The target is a winged helix DNA-binding domain-containing protein from the Terrabacteria group: MTDHGSDSALFTWKDFSRFVQVAPVARGWLVLWGHYREMGRVRELRGNRTYADLTGVRRRVADSVFELTRDQALVTEALVRFDHTPFPTLSRDPQPTSL

The starting binder is a 126-residue nanobody: QVQLQESGGGLVQAGGSLRLSCAASGSISSSRIFGWYRQAPGKEREFVAGIIGSEYTDYADSVKGRFTISRDNAKNTVYLQMNSLKPEDTAVYYCAVARLTDRVFRYRRPKYIDYWGQGTQVTVSS

Co-folded model of the target and the binder:
Amino acid sequence: MTDHGSDSALFTWKDFSRFVQVAPVARGWLVLWGHYREMGRVRELRGNRTYADLTGVRRRVADSVFELTRDQALVTEALVRFDHTPFPTLSRDPQPTSL
Amino acid sequence: QVQLQESGGGLVQAGGSLRLSCAASGSISSSRIFGWYRQAPGKEREFVAGIIGSEYTDYADSVKGRFTISRDNAKNTVYLQMNSLKPEDTAVYYCAVARLTDRVFRYRRPKYIDYWGQGTQVTVSS
């Protein structure tokens, strides 16, 4: 569960009006991506999706940065930052074979 | 401005079901979080359920497993399916819209809600 009055986005990538954000949820990770509007006061969501593990999150981050920018250098930069982000271990995540 | 109209409330016996609807209209369509909140007599308004975009749903612990939020983007309408209703679910239910911010889960707190509906009464008799 998430909320103690503060919001825990654990990874946020931004470029001009574009964003990709990763936040923990009960049994995985929520990835959100889109654009800022109204001088940064409002975020317009292009999409979101949840993932059980960080491998899927990483792929989604890469895909979202490319979809928003069409710039592979920005994808590379975003993944370097992603790879240096200290994501917590979600408590006793199911083994990769527990589907 | 955004206008929100709830419908579907009523009187139901414990164990029963109701489906609430919330039609949204107006110019602030850039908001992407819809939520349901409720206020019982003498209590503070509290979060019930929220939906971010079309995929991620969030529920208060007290309703998880019994209530389901969904949306129809073509109709700009949000729904709350309420099953296994209990007397403690009795309240005025409000539809609301919140801005998506860098603090993704801020919408769980009513003080951060931008637009409220008029409310629809749900009464669960024992």

The site consists of target strands and nearby loops. Target residues A23, V25, L30, L32 and L45 offer hydrophobic surface, while K14, Q21, Y36, R43 and N48 offer charged and polar groups. The nanobody meets them with its three binding loops, CDR1, CDR2 and CDR3. Numbering is sequential along each chain, not by an antibody scheme. All structures and binding outcomes here are computational estimates, and none has been measured.

## Mutant 1: I52P + E55H

Q: In CDR2, I52 makes a backbone hydrogen bond with target N48, and E55 grazes target N48 and R49. Does I52P + E55H gain or lose predicted affinity relative to the start?

A: It loses affinity, and no reliable pose emerges. Proline may distort the bonded backbone, though the two substitutions are not tested separately.

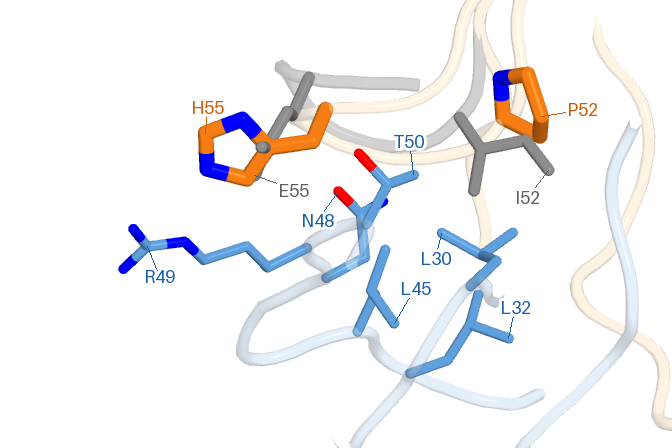
I52P + E55H laid onto the earlier pose near target N48 and R49, with old side chains gray, new ones orange and target residues blue. Throughout, dashed lines are the polar contacts of just the one model drawn; some don't hold up in repeat predictions, and the text doesn't count them.

## Mutant 2: S31E

Q: S31 in CDR1 has no consistent target contact. With S31E, would the nanobody be a poorer binder?

A: Yes, it is predicted to be poorer. Its placement is uncertain, and the contacts do not explain why.

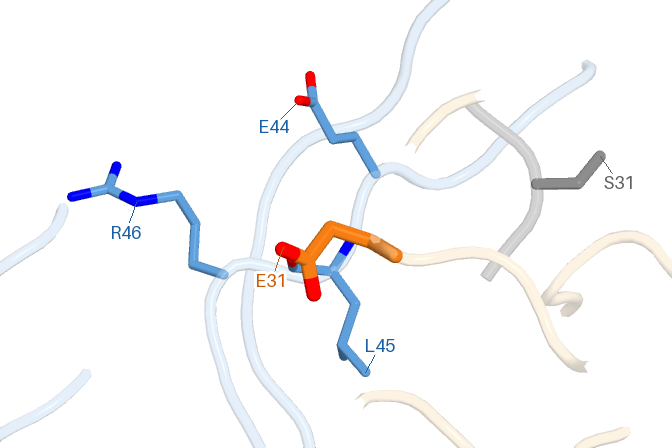
S31E laid onto the earlier pose beside target E44, L45 and R46.

## Mutant 3: Y56M + F105N

Q: Y56 in CDR2 and F105 in CDR3 both rest on target V25 and L30, and F105 also reaches target A23. Can Y56M + F105N out-bind the starting design?

A: No, it falls short in the prediction, with no dependable pose. Removing both aromatic rings probably leaves this hydrophobic patch poorly covered.

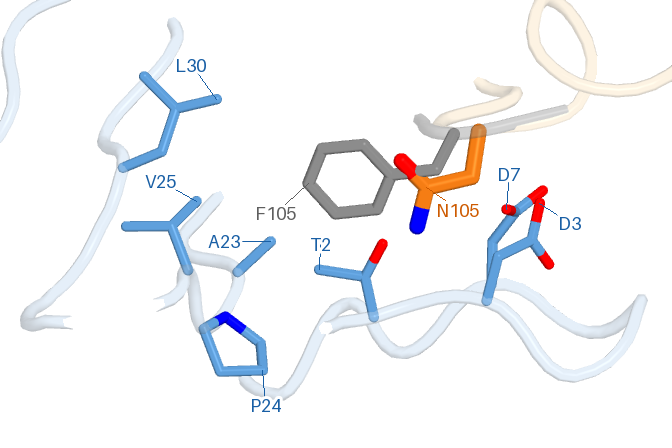
F105N laid onto the earlier pose near target A23, V25 and L30.

## Mutant 4: Y56F

Q: Say we introduce Y56F, taking the hydroxyl off the ring that lies against target V25 and L30. Gain, loss or no real change in predicted binding?

A: No real change, so tyrosine stays. F56 keeps both contacts, suggesting the ring suffices in this design, although binder L100 loses touch with target L32.

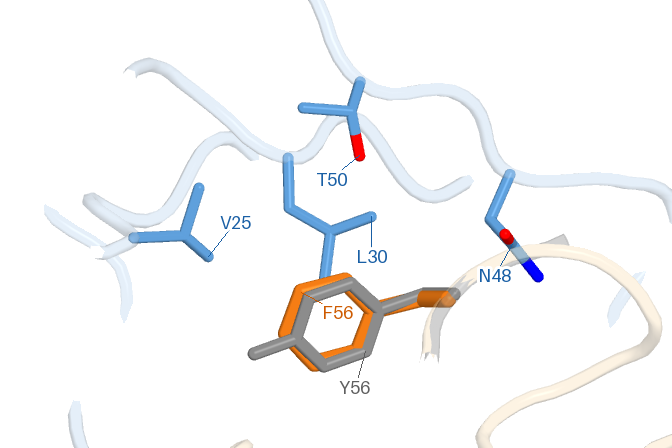
Y56F with target V25, L30 and N48.

## Mutant 5: T101K

Q: T101 in CDR3 forms a backbone hydrogen bond with target R43. Is T101K predicted to bind more strongly?

A: No, it appears to bind more weakly and cannot be placed with confidence. A positive lysine may be unwelcome beside the target's arginine.

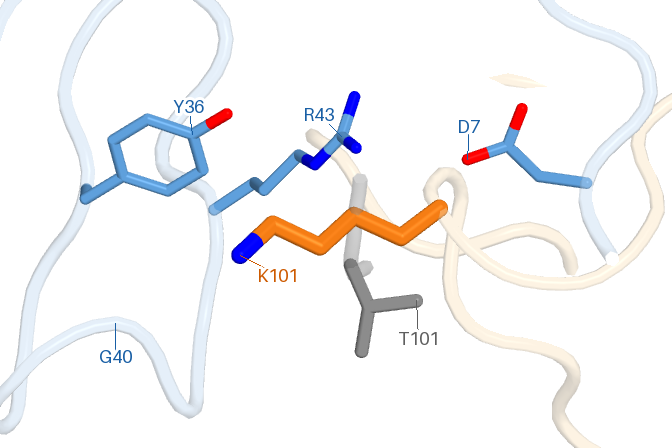
T101K near target Y36 and R43.

## Mutant 6: R103D

Q: R103 in CDR3 leans against target D7. Does R103D lose or gain affinity relative to the start?

A: It gains predicted affinity and becomes the best design so far. D103 only brushes target S8, so direct contacts do not explain the gain. A less positive loop may suit a site containing target K14 and R43.

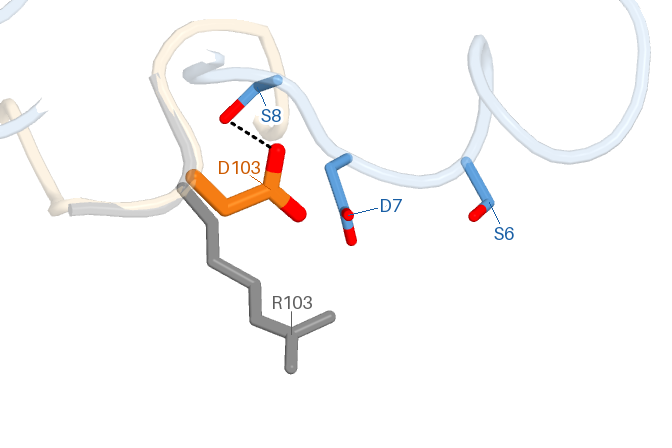
R103D beside target S6, D7 and S8.

## Mutant 7: S54R

Q: S54 in CDR2 makes only glancing contact with target N48. Suppose we add S54R. Would binding suffer?

A: No, it is predicted to be about as good as before, and serine stays. R54 also just skims target N48, which suggests a position on the margin of the interface.

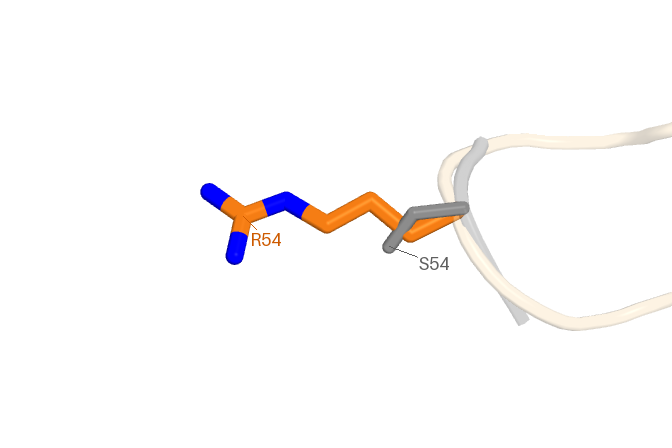
S54R, with no target residue close enough to draw.

## Mutant 8: S31T

Q: In the best design so far, S31 hydrogen-bonds to the backbone of target R43 and touches target E44. Can S31T out-bind that design?

A: No, the prediction is a tie, and S31 stays. T31 sits against target E44 and L45 without the hydrogen bond, while binder L100 loses target L32. These changes may cancel out.

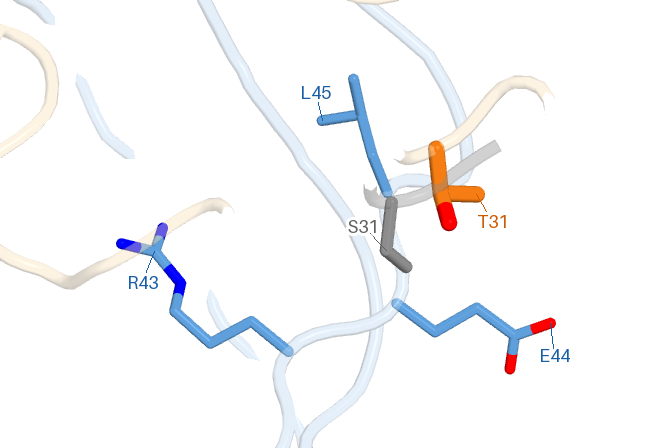
S31T with target R43, E44 and L45.

## Mutant 9: L100S + V104I

Q: In CDR3, L100 contacts target L32, R43 and L45, and V104 contacts target L32. Say we build in L100S + V104I. Gain, loss or no real change?

A: A predicted gain, and both substitutions join R103D. S100 hydrogen-bonds to target R43 while still touching it and L45. I104 reaches target A9, Q21 and L32, and binder D103 settles against target G5. Serine may add a polar anchor while isoleucine fills more space, but neither can be credited alone.

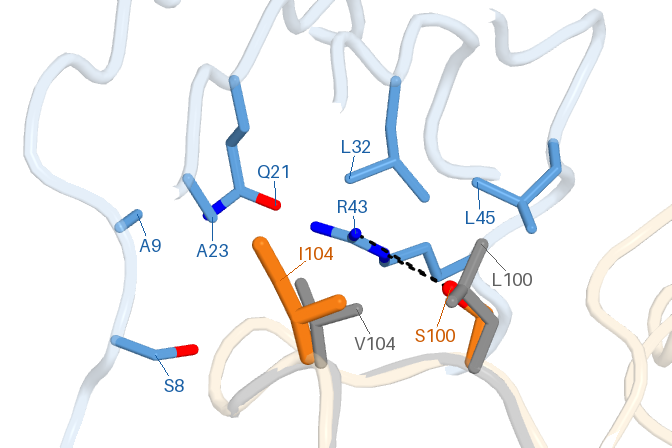
L100S + V104I among target A9, Q21, L32, R43 and L45.

## Mutant 10: D102Q

Q: D102 in CDR3 forms salt bridges with target K14 and R43, a hydrogen bond with target Y36 and a backbone hydrogen bond with target Q21. Is D102Q predicted to bind more strongly?

A: No, it appears to bind far more weakly, with no trustworthy pose. Glutamine can hydrogen-bond, but it lacks the charge for salt bridges, which likely accounts for the drop.

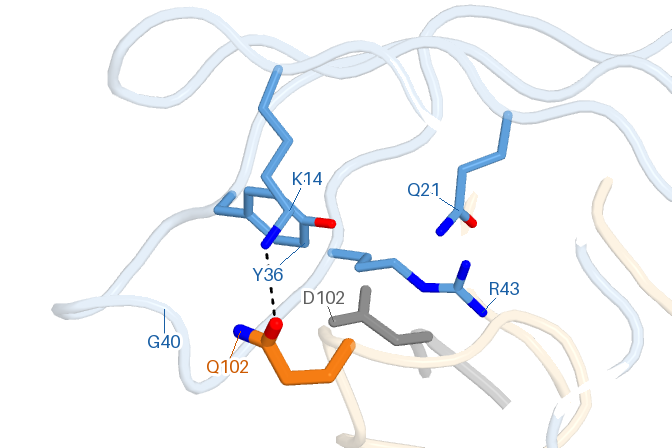
D102Q with target K14, Q21, Y36 and R43.

## Mutant 11: Y56F

Q: Y56 still covers target V25 and L30, and now also makes a backbone hydrogen bond with target N48. Does Y56F lose or gain affinity relative to the best design so far?

A: It loses a great deal of predicted affinity, and the pose becomes uncertain. The same substitution is neutral in mutant 4, so the hydroxyl's value seems to depend on the rest of the binder. The contacts do not show why.

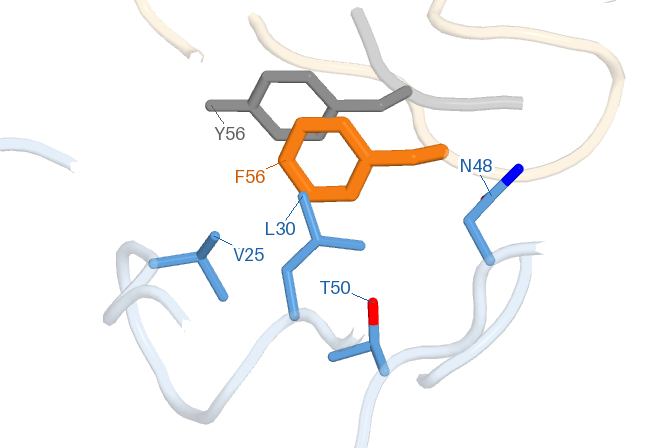
Y56F near target V25, L30, N48 and T50.

## Mutant 12: D102L

Q: Suppose D102L replaces the aspartate that bridges target K14 and R43. Would this make a poorer binder?

A: Yes, a far poorer one by prediction, with no reliable placement. Leucine is nonpolar and presumably leaves the target's charged groups without a partner.

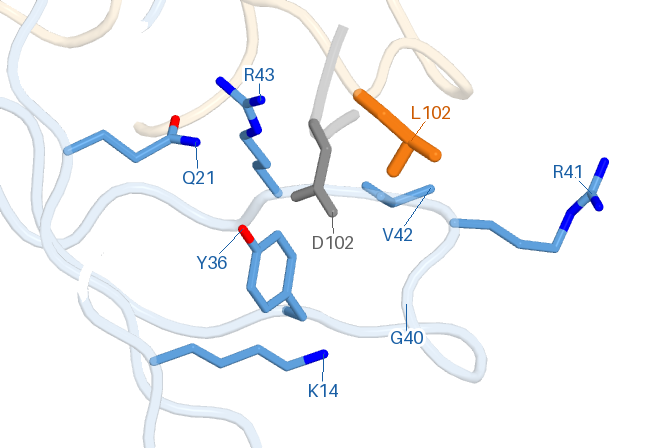
D102L near target K14, Y36 and R43.

## Mutant 13: S31E

Q: In the best design so far, S31 has no stable partner on the target. Can S31E out-bind that design?

A: Yes, by a wide predicted margin, and it is carried forward. E31 lies against target L45 and R46. CDR2 gains contacts too, I52 with target L32 and N48, and E55 with target N48.

Glutamate's length and charge may suit the neighborhood of target R46, though no salt bridge is modelled. Since S31E hurts in mutant 2, its benefit apparently depends on the CDR3 substitutions adopted in between.

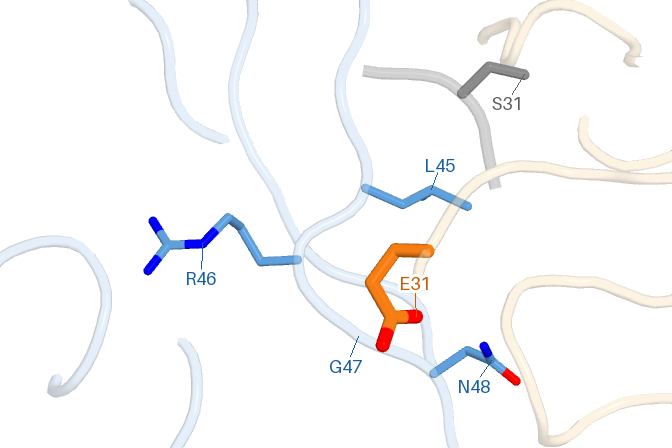
S31E near target L45, R46 and N48, with the old binder laid onto the new pose.

## Mutant 14: D102K + F105M

Q: D102 pairs with target K14 and R43, while F105 covers target S8, A23, V25 and L30. Say we introduce D102K + F105M. Gain, loss or no real change?

A: A large predicted loss, without a convincing pose. Lysine probably repels the target's positive residues, and methionine may fit less well than the ring. Their shares cannot be separated.

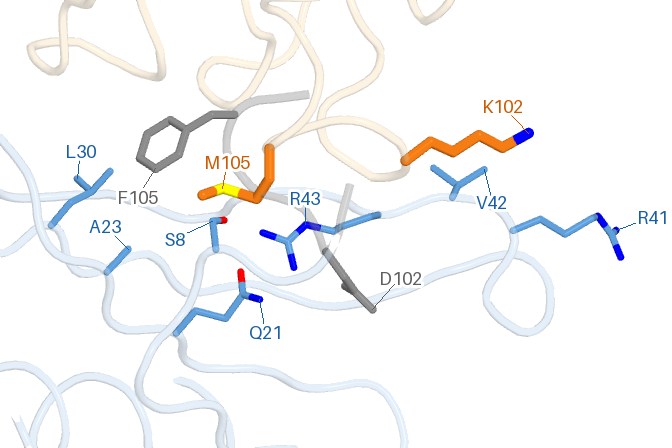
D102K + F105M laid onto the earlier pose near target Q21, A23, L30 and R43.

## Mutant 15: S100L + D103E

Q: S100 hydrogen-bonds to target R43, and D103 lightly touches target G5, S6 and S8. Is S100L + D103E predicted to bind more strongly?

A: No, it appears to bind far more weakly. L100 contacts target L32, R43 and L45 without the hydrogen bond, and E103 meets target D7. The pose shifts, separating binder E31 from target L45 and R46, and binder I52 from target L32. Extra bulk in CDR3 may dislodge the other loops, though either substitution could be responsible.

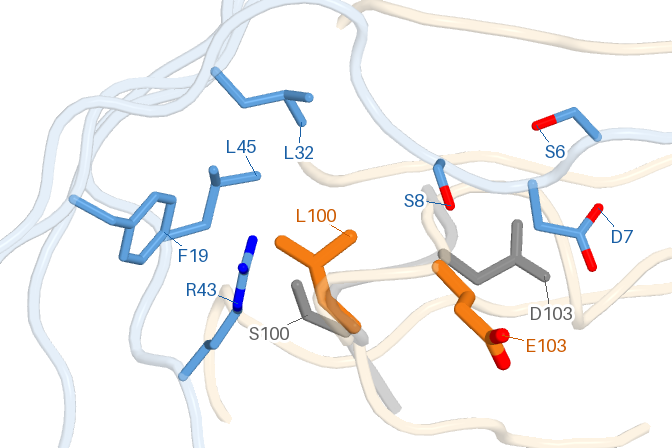
S100L + D103E with target D7, L32, R43 and L45.

## Mutant 16: I104L

Q: I104 nestles against target Q21 and L32 and makes a backbone hydrogen bond with target S8. Does I104L gain or lose predicted affinity?

A: It loses heavily, and no clear pose remains. Leucine matches isoleucine in size, so shape is the likely issue. Isoleucine and the original valine both branch next to the backbone, whereas leucine branches farther out.

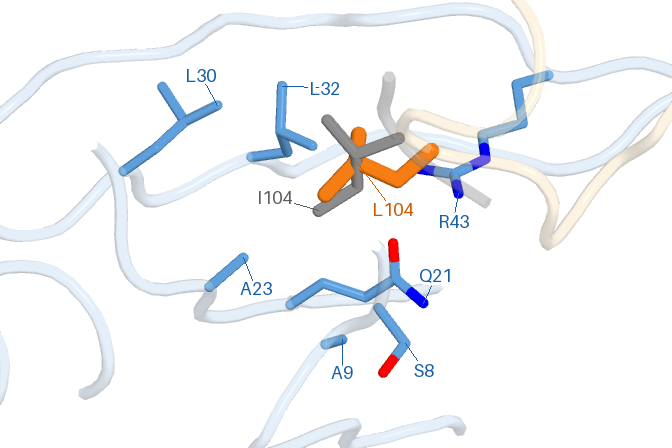
I104L among target S8, Q21 and L32.

## Mutant 17: Y56D + D102G

Q: Y56 rests on target V25 and L30, and D102 engages target K14, Q21, Y36 and R43. Would Y56D + D102G make a poorer binder?

A: Yes, the prediction is far poorer, with no settled pose. The pair puts a charge on a hydrophobic patch and removes one from a positive patch, and either could be costly.

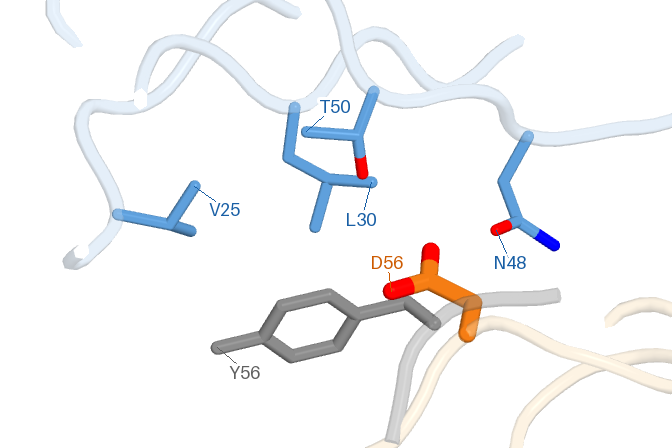
Y56D laid onto the earlier pose beside target V25, L30 and N48.

## Mutant 18: T101N + D102G

Q: T101 and D102 both hold target R43, through a backbone hydrogen bond and a salt bridge respectively. Can T101N + D102G out-bind the best design so far?

A: No, it is predicted to fall far short, and its placement is unreliable. Losing the aspartate is a plausible cause, as in the other D102 mutants, while the effect of T101N alone is unknown.

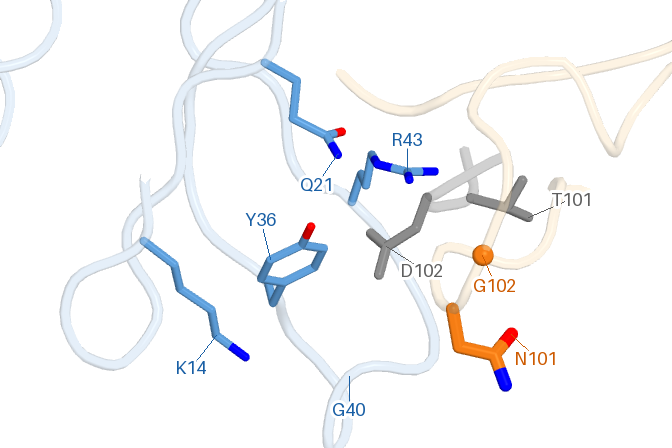
T101N + D102G with target K14, Q21, Y36 and R43.

## What this target wants

The best design overall is mutant 13, which carries S31E + L100S + R103D + V104I. It is predicted to bind far better than the start, and its interface is modelled with confidence.

Its sequence is: QVQLQESGGGLVQAGGSLRLSCAASGSISSERIFGWYRQAPGKEREFVAGIIGSEYTDYADSVKGRFTISRDNAKNTVYLQMNSLKPEDTAVYYCAVARSTDDIFRYRRPKYIDYWGQGTQVTVSS

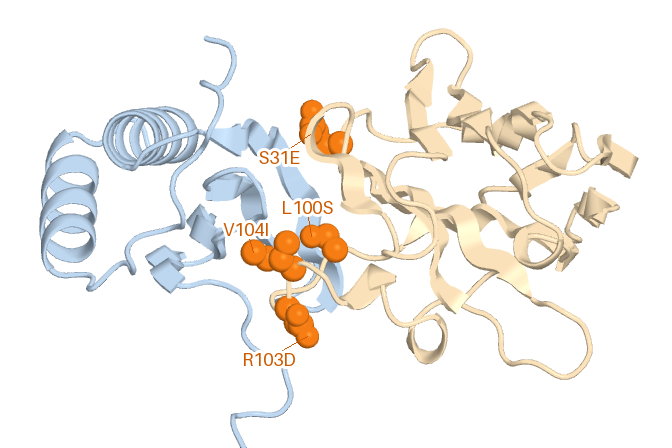
The final complex, with the target pale blue, the binder pale orange and the side chains that differ from the start as orange spheres.

The predictions most consistently favor aspartate at binder position 102, facing target K14, R43 and Y36. Every mutant that replaces it fares far worse. They also favor the aromatic pair Y56 and F105 over target V25 and L30, with phenylalanine at 56 tolerated in the starting design but not in a later one.

Elsewhere in CDR3, the preferred combination is a small, polar S100 and T101 at target R43, a short acidic D103, and I104 against target Q21 and L32. With that loop in place, the predictions favor glutamate at binder position 31, beside target L45 and R46, while binder I52 and E55 engage target N48.

They argue against lysine at 101, leucine at 104, and the pairs I52P + E55H, Y56M + F105N and S100L + D103E. They also caution against assuming that a substitution keeps its effect once other loops change.